# An antibody Fv against an HTH HARE-type domain

The starting design is an antibody Fv set against the loops and helices of an HTH HARE-type domain-containing protein from Amniota. Its heavy and light chains are labelled HC and LC, and numbering is sequential along each chain. Every structure and change in binding here is computed, and none has been checked by measurement.

Target: MKEMKQRRKKERTWAEAARLVLENYSDAPMTPKQILQVIEAEGLKEMRNGTSPLACLNAMLHSNSRGGDGLFYKLPGRISLFTLK

Starting design: VH: QVQLQQPGAELVKPGASVKLSCKASGYDFLTDFMNWVKQRPGQGLEWIGNIFPYDGNTNYNEKFKRKATLTVDTSSSTAYMQLSSLTSDDSAVYYCVRMEQPLLKLDYWGQGTLVTVSA VL: DIVMTQAAPSVSVTPGESVSISCRSSKSTVSRYGVTRLYWFLQRPGQSPQLLIYRVSKRFSGVPDRFSGSGSGTAFTLRISRVEAEDVGVYYCLQSNRGSATFGAGTKLELK

Folding the sequences together gives this model.
């Protein structure tokens, strides 16, 4: 019981948190700011001191939308909108 | 301040079509959904469908797939719903409704357009 | 193709007392992560509907805390405590999913 409770800490990566948002909270592509709003409102990832959550999330989304193996698809156009592949 | 402006009324004849407008202001029109809802006099609400203005993607209630066509004009921040082959059953108030992203709140409603189909 | 049922077409309540309004869905629509998109709206006489509750229990901005939503699975409840004259109108539930949404038939709240 004690060990099982400790294994339930919210130590998700940014990619896991964003995937949860886009899979469960989204009907359409979202901007990084919109994705972050859900992550914060639903407590999907702990925010660490000394970092910009939006900058981290944005960097992850852009990095993980390149190439064929990325988890995310960035829509064409000036607005950065992301969805799941 | 979010506003959704709809004409108050439209009088149309059976068999014709009508194109209802919903002009949006006060928010990012491109990245929130626009929904449409029907209410016949003295009756409840029916969801017709929605559109995502950025890419024009639409979703329809099956009941309305052959009745309603949803479009947008992004340059004027205006959503449209065309109703075709009008009958008396189409006489109703039609609301446009913003569905805010990311929390999917159906939070702002237009005042509605009363469509009257009369011979 | 989900059906939303509000079994009571109307409820009557003495001002200052509490009332509950029920809504049931024909299918559970809980996502894999446990998210349920269940809304409550109030339509006062002669007005557009207004959002009260989203995601089963979250109050929309400006909605008094005497409105509360609860439920899970297929059964949902709106509770209104200390009912006031401004609460008179028709209450609708709505359940949405990706690409679909269905309203209940509505429950009219009247004062005794």
């Amino acid at each position: 019981m004690k060990e099982m409770k400790q294994r339930r800490k919210k130590e998700r990566t940014w990619a896991e948190a964003a995937r949860l948002v886009l899979e469960n909270y989204s009907d359409a592509p979202m901007t990084p700011k919109q994705i972050l709003q859900v992550i914060e409102a639903e407590g999907l990832k702990e925010m660490r001191n000394g970092t910009s959550p939006l900058a981290c999330l944005n960097a992850m989304l852009h990095s993980n939308s390149r190439g064929g193996d990325g988890l995310f698809y960035k829509l064409p156009g000036r607005i950065s909108l992301f969805t799941l592949k | 301040q979010v506003q959704l402006q709809q004409p108050g009324a439209e009088l149309v004849k059976p068999g014709a079509s009508v194109k209802l407008s919903c002009k949006a202001s006060g928010y990012d029109f491109l990245t929130d959904f626009m929904n449409w809802v029907k209410q016949r006099p003295g009756q409840g609400l029916e969801w017709i469908g929605n559109i995502f203005p950025y890419d024009g993607n639409t979703n329809y209630n099956e009941k309305f797939k052959r009745k309603a066509t949803l479009t947008v004009d992004t340059s004027s921040s205006t959503a449209y719903m065309q109703l075709s082959s009008l009958t008396s059953d189409d006489s109703a108030v039609y609301y446009c409704v913003r569905m805010e992203q990311p929390l999917l709140k159906l939070d702002y409603w237009g005042q509605g357009t009363l469509v009257t189909v009369s011979a | 193709d989900i059906v939303m049922t509000q079994a009571a077409p109307s409820v009557s309540v003495t001002p200052g007392e509490s009332v509950s309004i029920s809504c049931r869905s024909s299918k559970s629509t809980v996502s894999r992560y446990g998210v349920t998109r269940l809304y409550w709206f109030l339509q006062r006489p002669g007005q557009s509907p207004q959002l009260l509750i989203y995601r089963v229990s979250k109050r929309f901005s400006g909605v008094p805390d005497r409105f509360s939503g609860s439920g899970s699975g297929t059964a949902f409840t709106l509770r209104i405590s200390r009912v006031e004259a401004e609460d008179v109108g028709v209450y609708y539930c709505l359940q949405s999913n990706r690409g679909s949404a269905t309203f209940g038939a509505g429950t009219k709240l009247e004062l005794k």

HC L30, T31 and Y54 gather around target I79, while HC F33, F52 and Q101 follow the target loop from D27 to M30. HC P102 rests against the helix bearing target Q34, Q37 and V38. LC Y33 and V35 cover target L20, N24 and Y25, and LC R32, R37 and R55 form salt bridges with target E23, D27 and E42, respectively.

## The first two heavy-chain loops

Q: What does HC F52->T do to the starting design?

A: The modelled interface deteriorates sharply. The phenylalanine lies against target A28 and P29, and with threonine the Fv has no reliable placement. A small polar side chain probably cannot replace the ring's broad nonpolar surface. The starting design remains the running best.

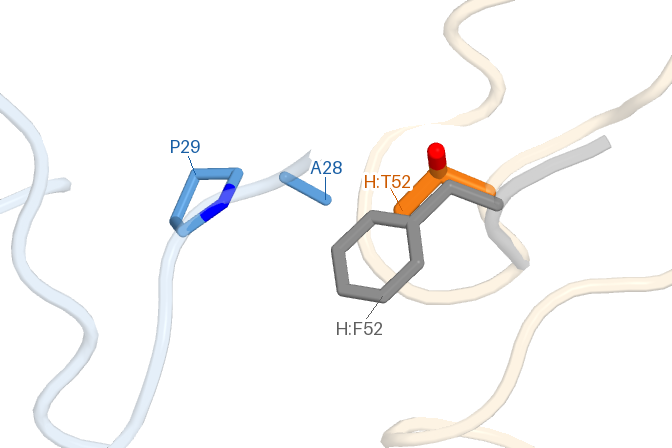
HC F52->T near target A28 and P29, with the old side chain gray, the new one orange and target residues blue. Each close-up shows one of several predicted models, with close polar atoms joined by dashes; the text goes by what most predictions agree on, which may be fewer bonds.

Q: How does HC T31->V fare?

A: Computed binding goes up, and this becomes the running best. Threonine touches target I79, whereas valine meets target Q34 and adds a backbone hydrogen bond to it. Nearby, HC Q101, L103 and L104 gain contacts, while HC P102 leaves target M30 and V38. Trading a hydroxyl for a methyl seems to reseat the loops.

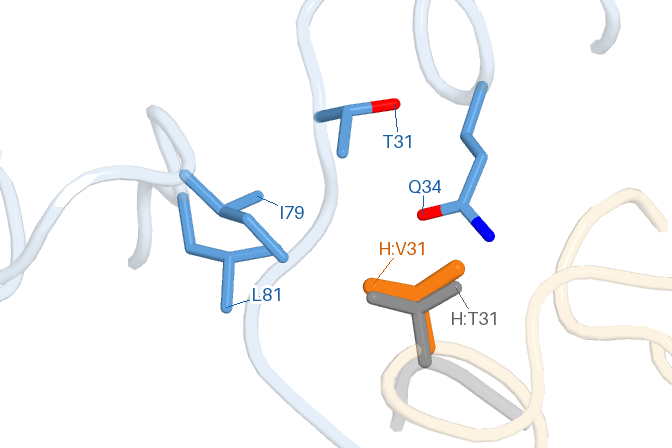
HC T31->V with target T31, Q34, I79 and L81.

## The light chain's side of the site

Q: What comes of HC L106->Y + LC S31->N?

A: The modelled interface improves, and both edits are carried forward. LC S31 only grazes target N24, but the longer asparagine hydrogen-bonds to its backbone. HC 106 has no lasting target contact in either form, and HC L104 leaves target Y25. The new bond is a plausible cause, though the edits are not separated.

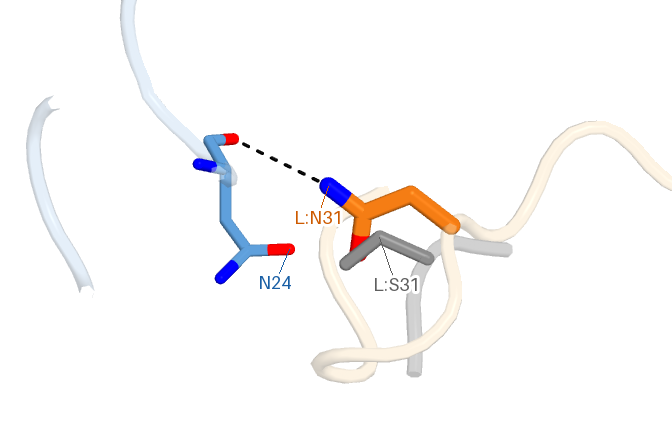
LC S31->N beside target N24.

Q: What happens with LC R32->Y + LC R55->K?

A: The pair is predicted to be harmless, without displacing the running best. Lysine keeps the salt bridge to target E42, while tyrosine gives up the one to target E23. Either positive side chain appears to serve at LC 55, and the E23 bridge looks dispensable.

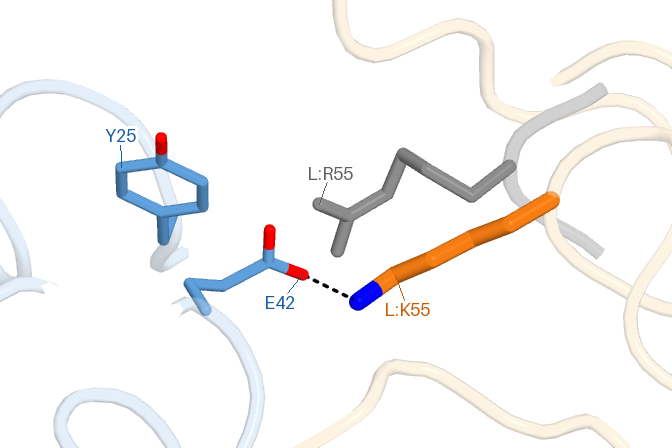
LC R55->K with target Y25 and E42.

## Around target D27 and I79

Q: Where does HC L30->Q + HC F33->T lead?

A: Computed binding holds about level, so the running best stands. Glutamine touches target I79 as leucine does. Threonine loses the ring's packing on target D27 and only brushes A28, but new contacts from HC F52 and Q101 may compensate.

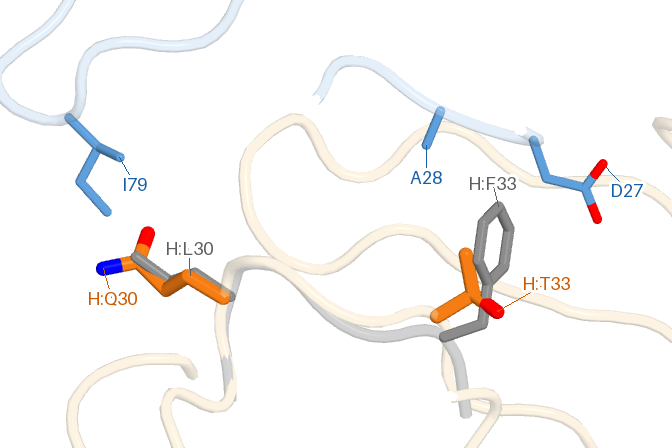
HC F33->T and HC L30->Q with target D27, A28 and I79.

Q: What about HC F33->Y + HC Y54->P + HC L103->F + LC R32->Y?

A: The set is predicted to be very harmful and is dropped. HC Y54 covers target L75, I79 and L81 and hydrogen-bonds to the P76 backbone, whereas proline reaches only L81. HC V31 also loses target Q34, and LC 32 its salt bridge. HC Y33 gains a backbone bond to target D27 and HC F103 reaches target Q37. Losing HC Y54 is a likely cost, but the blame cannot be apportioned.

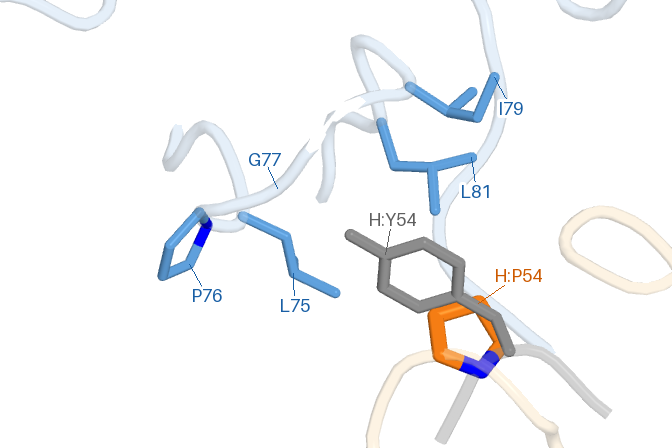
HC Y54->P with target L75, P76, G77, I79 and L81.

Q: How does HC F33->Y do alone?

A: Computed binding goes down, and phenylalanine stays. Tyrosine preserves the packing on target D27 and A28 and adds a hydrogen bond to the D27 backbone, so the contacts do not explain the decline. Burying the hydroxyl may cost more than its bond returns.

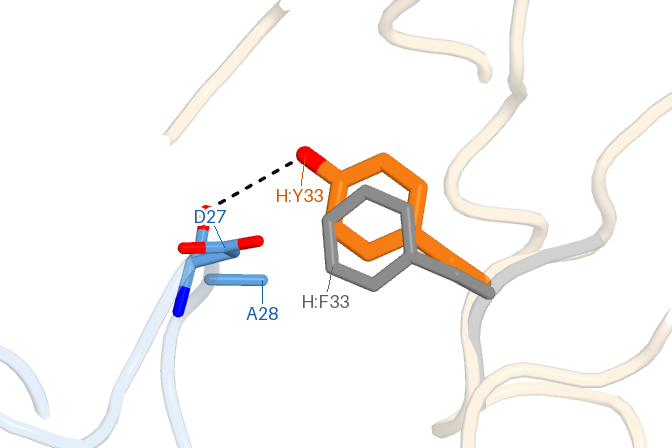
HC F33->Y beside target D27 and A28.

Q: And HC F33->Y + LC N97->H?

A: The modelled interface deteriorates relative to the running best, and neither edit is kept. The tyrosine makes the same contacts as before, while LC 97 only skims target D27 with either side chain. Histidine evidently does not offset the tyrosine.

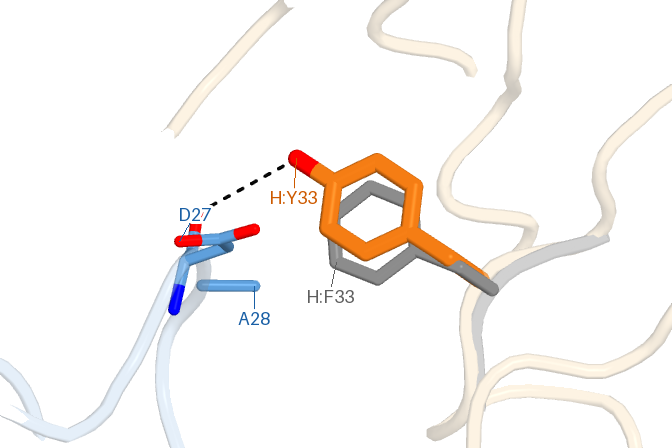
HC F33->Y with target D27 and A28.

## The third loops and their neighbours

Q: What follows from HC F33->L + HC P102->A + LC R98->E + LC G99->S?

A: Together they are predicted to be helpful, and all four enter the running best. Leucine keeps target D27 but releases A28, and alanine retains proline's contacts with target Q34 and Q37. LC E98 loses arginine's bond to the target S26 backbone yet still touches D27, despite their like charges. LC 99 stays clear of the target.

HC F52 gains target P29 and L81, and HC V31 gains target T31, while HC L103 leaves target V38 and A41. Smaller side chains may let the heavy chain settle differently, but no single edit can take the credit.

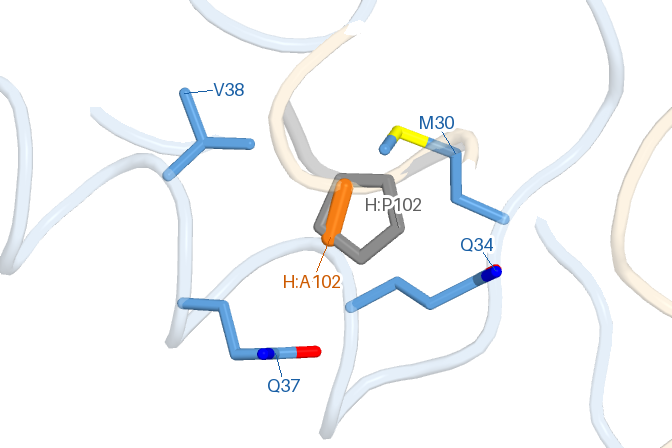
HC P102->A with target M30, Q34, Q37 and V38.

Q: What is the effect of HC V31->T + HC Q101->I?

A: Computed binding goes down, so both are discarded. HC Q101 hydrogen-bonds to the backbone of target D27, A28 and P29, which isoleucine's nonpolar side chain cannot do, and only glancing contacts remain. Threonine keeps the backbone bond to target Q34 but shifts its packing from Q34 to I79, undoing an earlier helpful edit. Both changes may contribute.

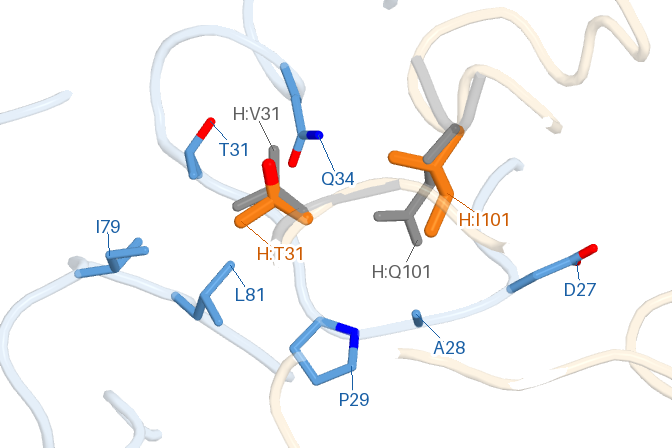
HC Q101->I and HC V31->T with target D27, A28, P29, T31, Q34, I79 and L81.

Q: How about HC D32->E + HC M99->E + LC N31->E + LC S99->G?

A: This combination is predicted to be harmful, leaving the running best unchanged. HC E32 keeps the hydrogen bond to target Q34, and LC 99 still makes no lasting contact. However, HC E99 replaces methionine's packing on target D27 with a nearby negative charge, and LC E31 loses the backbone bond to target N24. HC Q101 and LC E98 also lose contacts with D27, consistent with repulsion there.

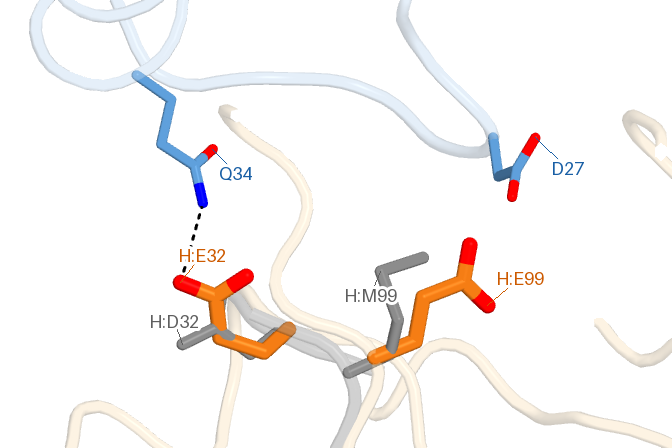
HC D32->E and HC M99->E with target D27 and Q34.

## The first light-chain loop and the heavy-chain contacts

Q: What does LC Y33->Q change?

A: The modelled interface is much the same, and the edit is not adopted. Tyrosine lies on target L20 and N24, glutamine on N24 and Y25. An aromatic ring seems optional here.

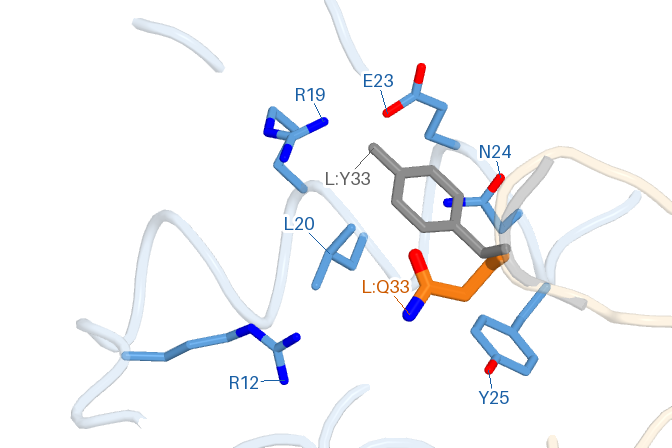
LC Y33->Q with target R12, R19, L20, E23, N24 and Y25.

Q: How does HC D32->N + LC R32->G turn out?

A: It is predicted to be harmless but no advance, so the running best stays. Asparagine loses aspartate's hydrogen bond to target Q34, and glycine removes an arginine that by now hardly reaches target E23. HC V31 picks up target I79 and L81, perhaps balancing the losses.

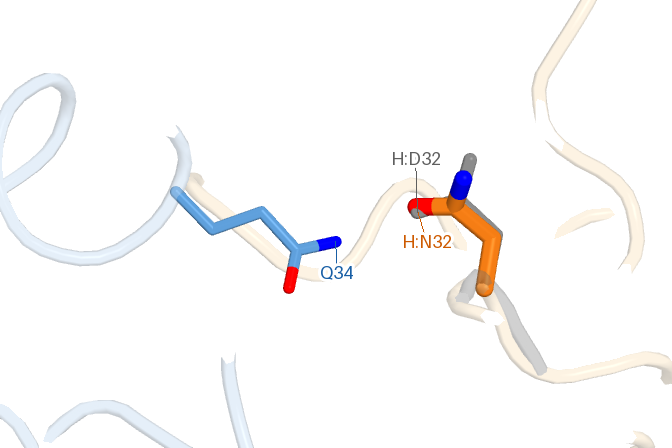
HC D32->N beside target Q34.

Q: What results from HC V31->H + LC Y33->T?

A: Computed binding goes down, and the pair is set aside. Histidine keeps the backbone bond to target Q34 but moves its packing from Q34 to I79 and L81. HC L30 and Y54 lose I79, suggesting that the bulkier ring crowds them, and HC L33 leaves target D27. LC T33 keeps target N24 but not L20, which may also matter.

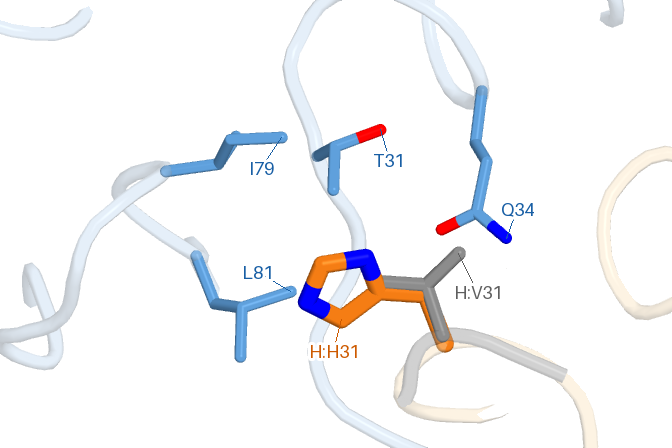
HC V31->H with target T31, Q34, I79 and L81.

Q: What happens with HC Y54->R + LC Y33->F + LC R37->K + LC E98->W?

A: The modelled interface deteriorates badly, and none is retained. The three light-chain replacements preserve their contacts, including the LC 37 salt bridge to target D27. HC R54 keeps target L81 and the P76 backbone bond but abandons L75 and I79. As with proline, incomplete cover of this nonpolar patch is a likely cause, though not an isolated one.

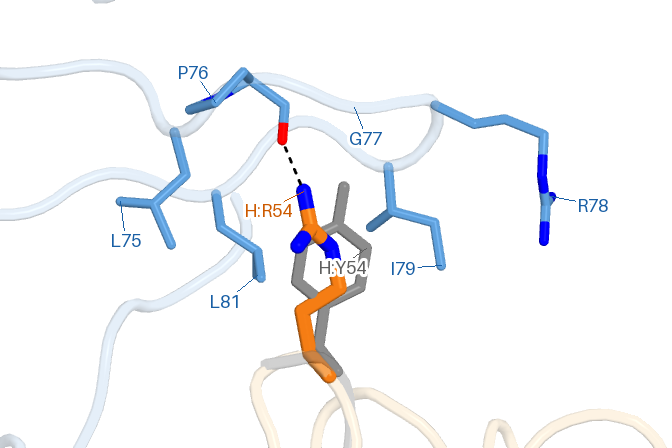
HC Y54->R with target L75, P76, G77, R78, I79 and L81.

Q: What does HC Q101->L + LC E98->L do?

A: Computed binding falls steeply, and the running best stands. No dependable arrangement of the complex emerges, so new contacts cannot be read. Leucine, like isoleucine, lacks the amide that lets HC Q101 bond to the target backbone. That is a plausible cause, although LC 98, which touches target D27, changes too.

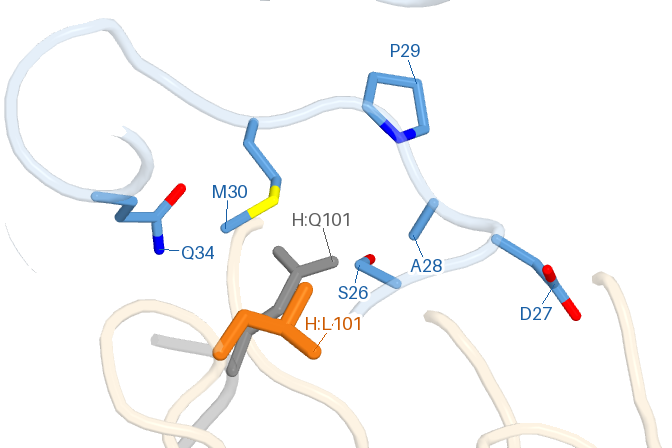
HC Q101->L with target S26, D27, A28, P29, M30 and Q34.

## What the target wants from a binder

The overall best carries HC T31->V + HC F33->L + HC P102->A + HC L106->Y + LC S31->N + LC R98->E + LC G99->S. Its interface is confidently modelled, and its predicted binding is far better than the start's.

Final design: VH: QVQLQQPGAELVKPGASVKLSCKASGYDFLVDLMNWVKQRPGQGLEWIGNIFPYDGNTNYNEKFKRKATLTVDTSSSTAYMQLSSLTSDDSAVYYCVRMEQALLKYDYWGQGTLVTVSA VL: DIVMTQAAPSVSVTPGESVSISCRSSKSTVNRYGVTRLYWFLQRPGQSPQLLIYRVSKRFSGVPDRFSGSGSGTAFTLRISRVEAEDVGVYYCLQSNESSATFGAGTKLELK

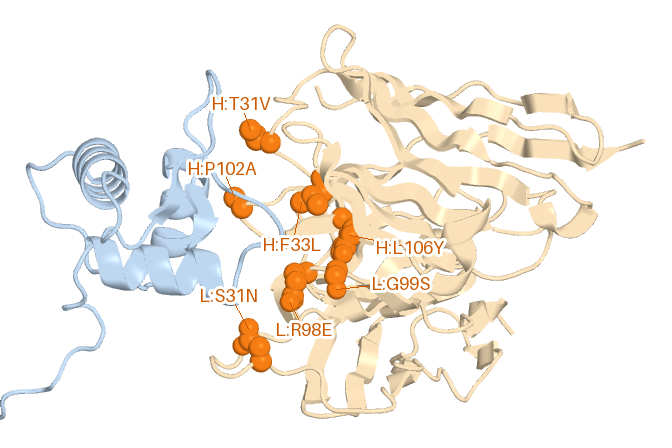
The final complex, with the target pale blue, the binder pale orange and side chains that differ from the start as orange spheres.

The predictions favor aromatic cover at HC F52, over target A28, P29 and L81, and at HC Y54, over target L75, I79 and L81. They favor compact, nonpolar valine at HC 31 beside target Q34, and amides that bond to the target backbone: HC Q101 along D27 to P29, and LC N31 at N24. Positive side chains at LC 37 and 55 pair with target D27 and E42, though neither charge is tested by removal. HC 30, HC 32, LC 32 and LC 33 allow some variety.

The clearest things to avoid are threonine at HC 52 and tyrosine at HC 33, where leucine fits. Combined edits also argue against replacing HC Y54, making HC 101 nonpolar, enlarging HC 31, or placing an acid at HC 99 next to target D27.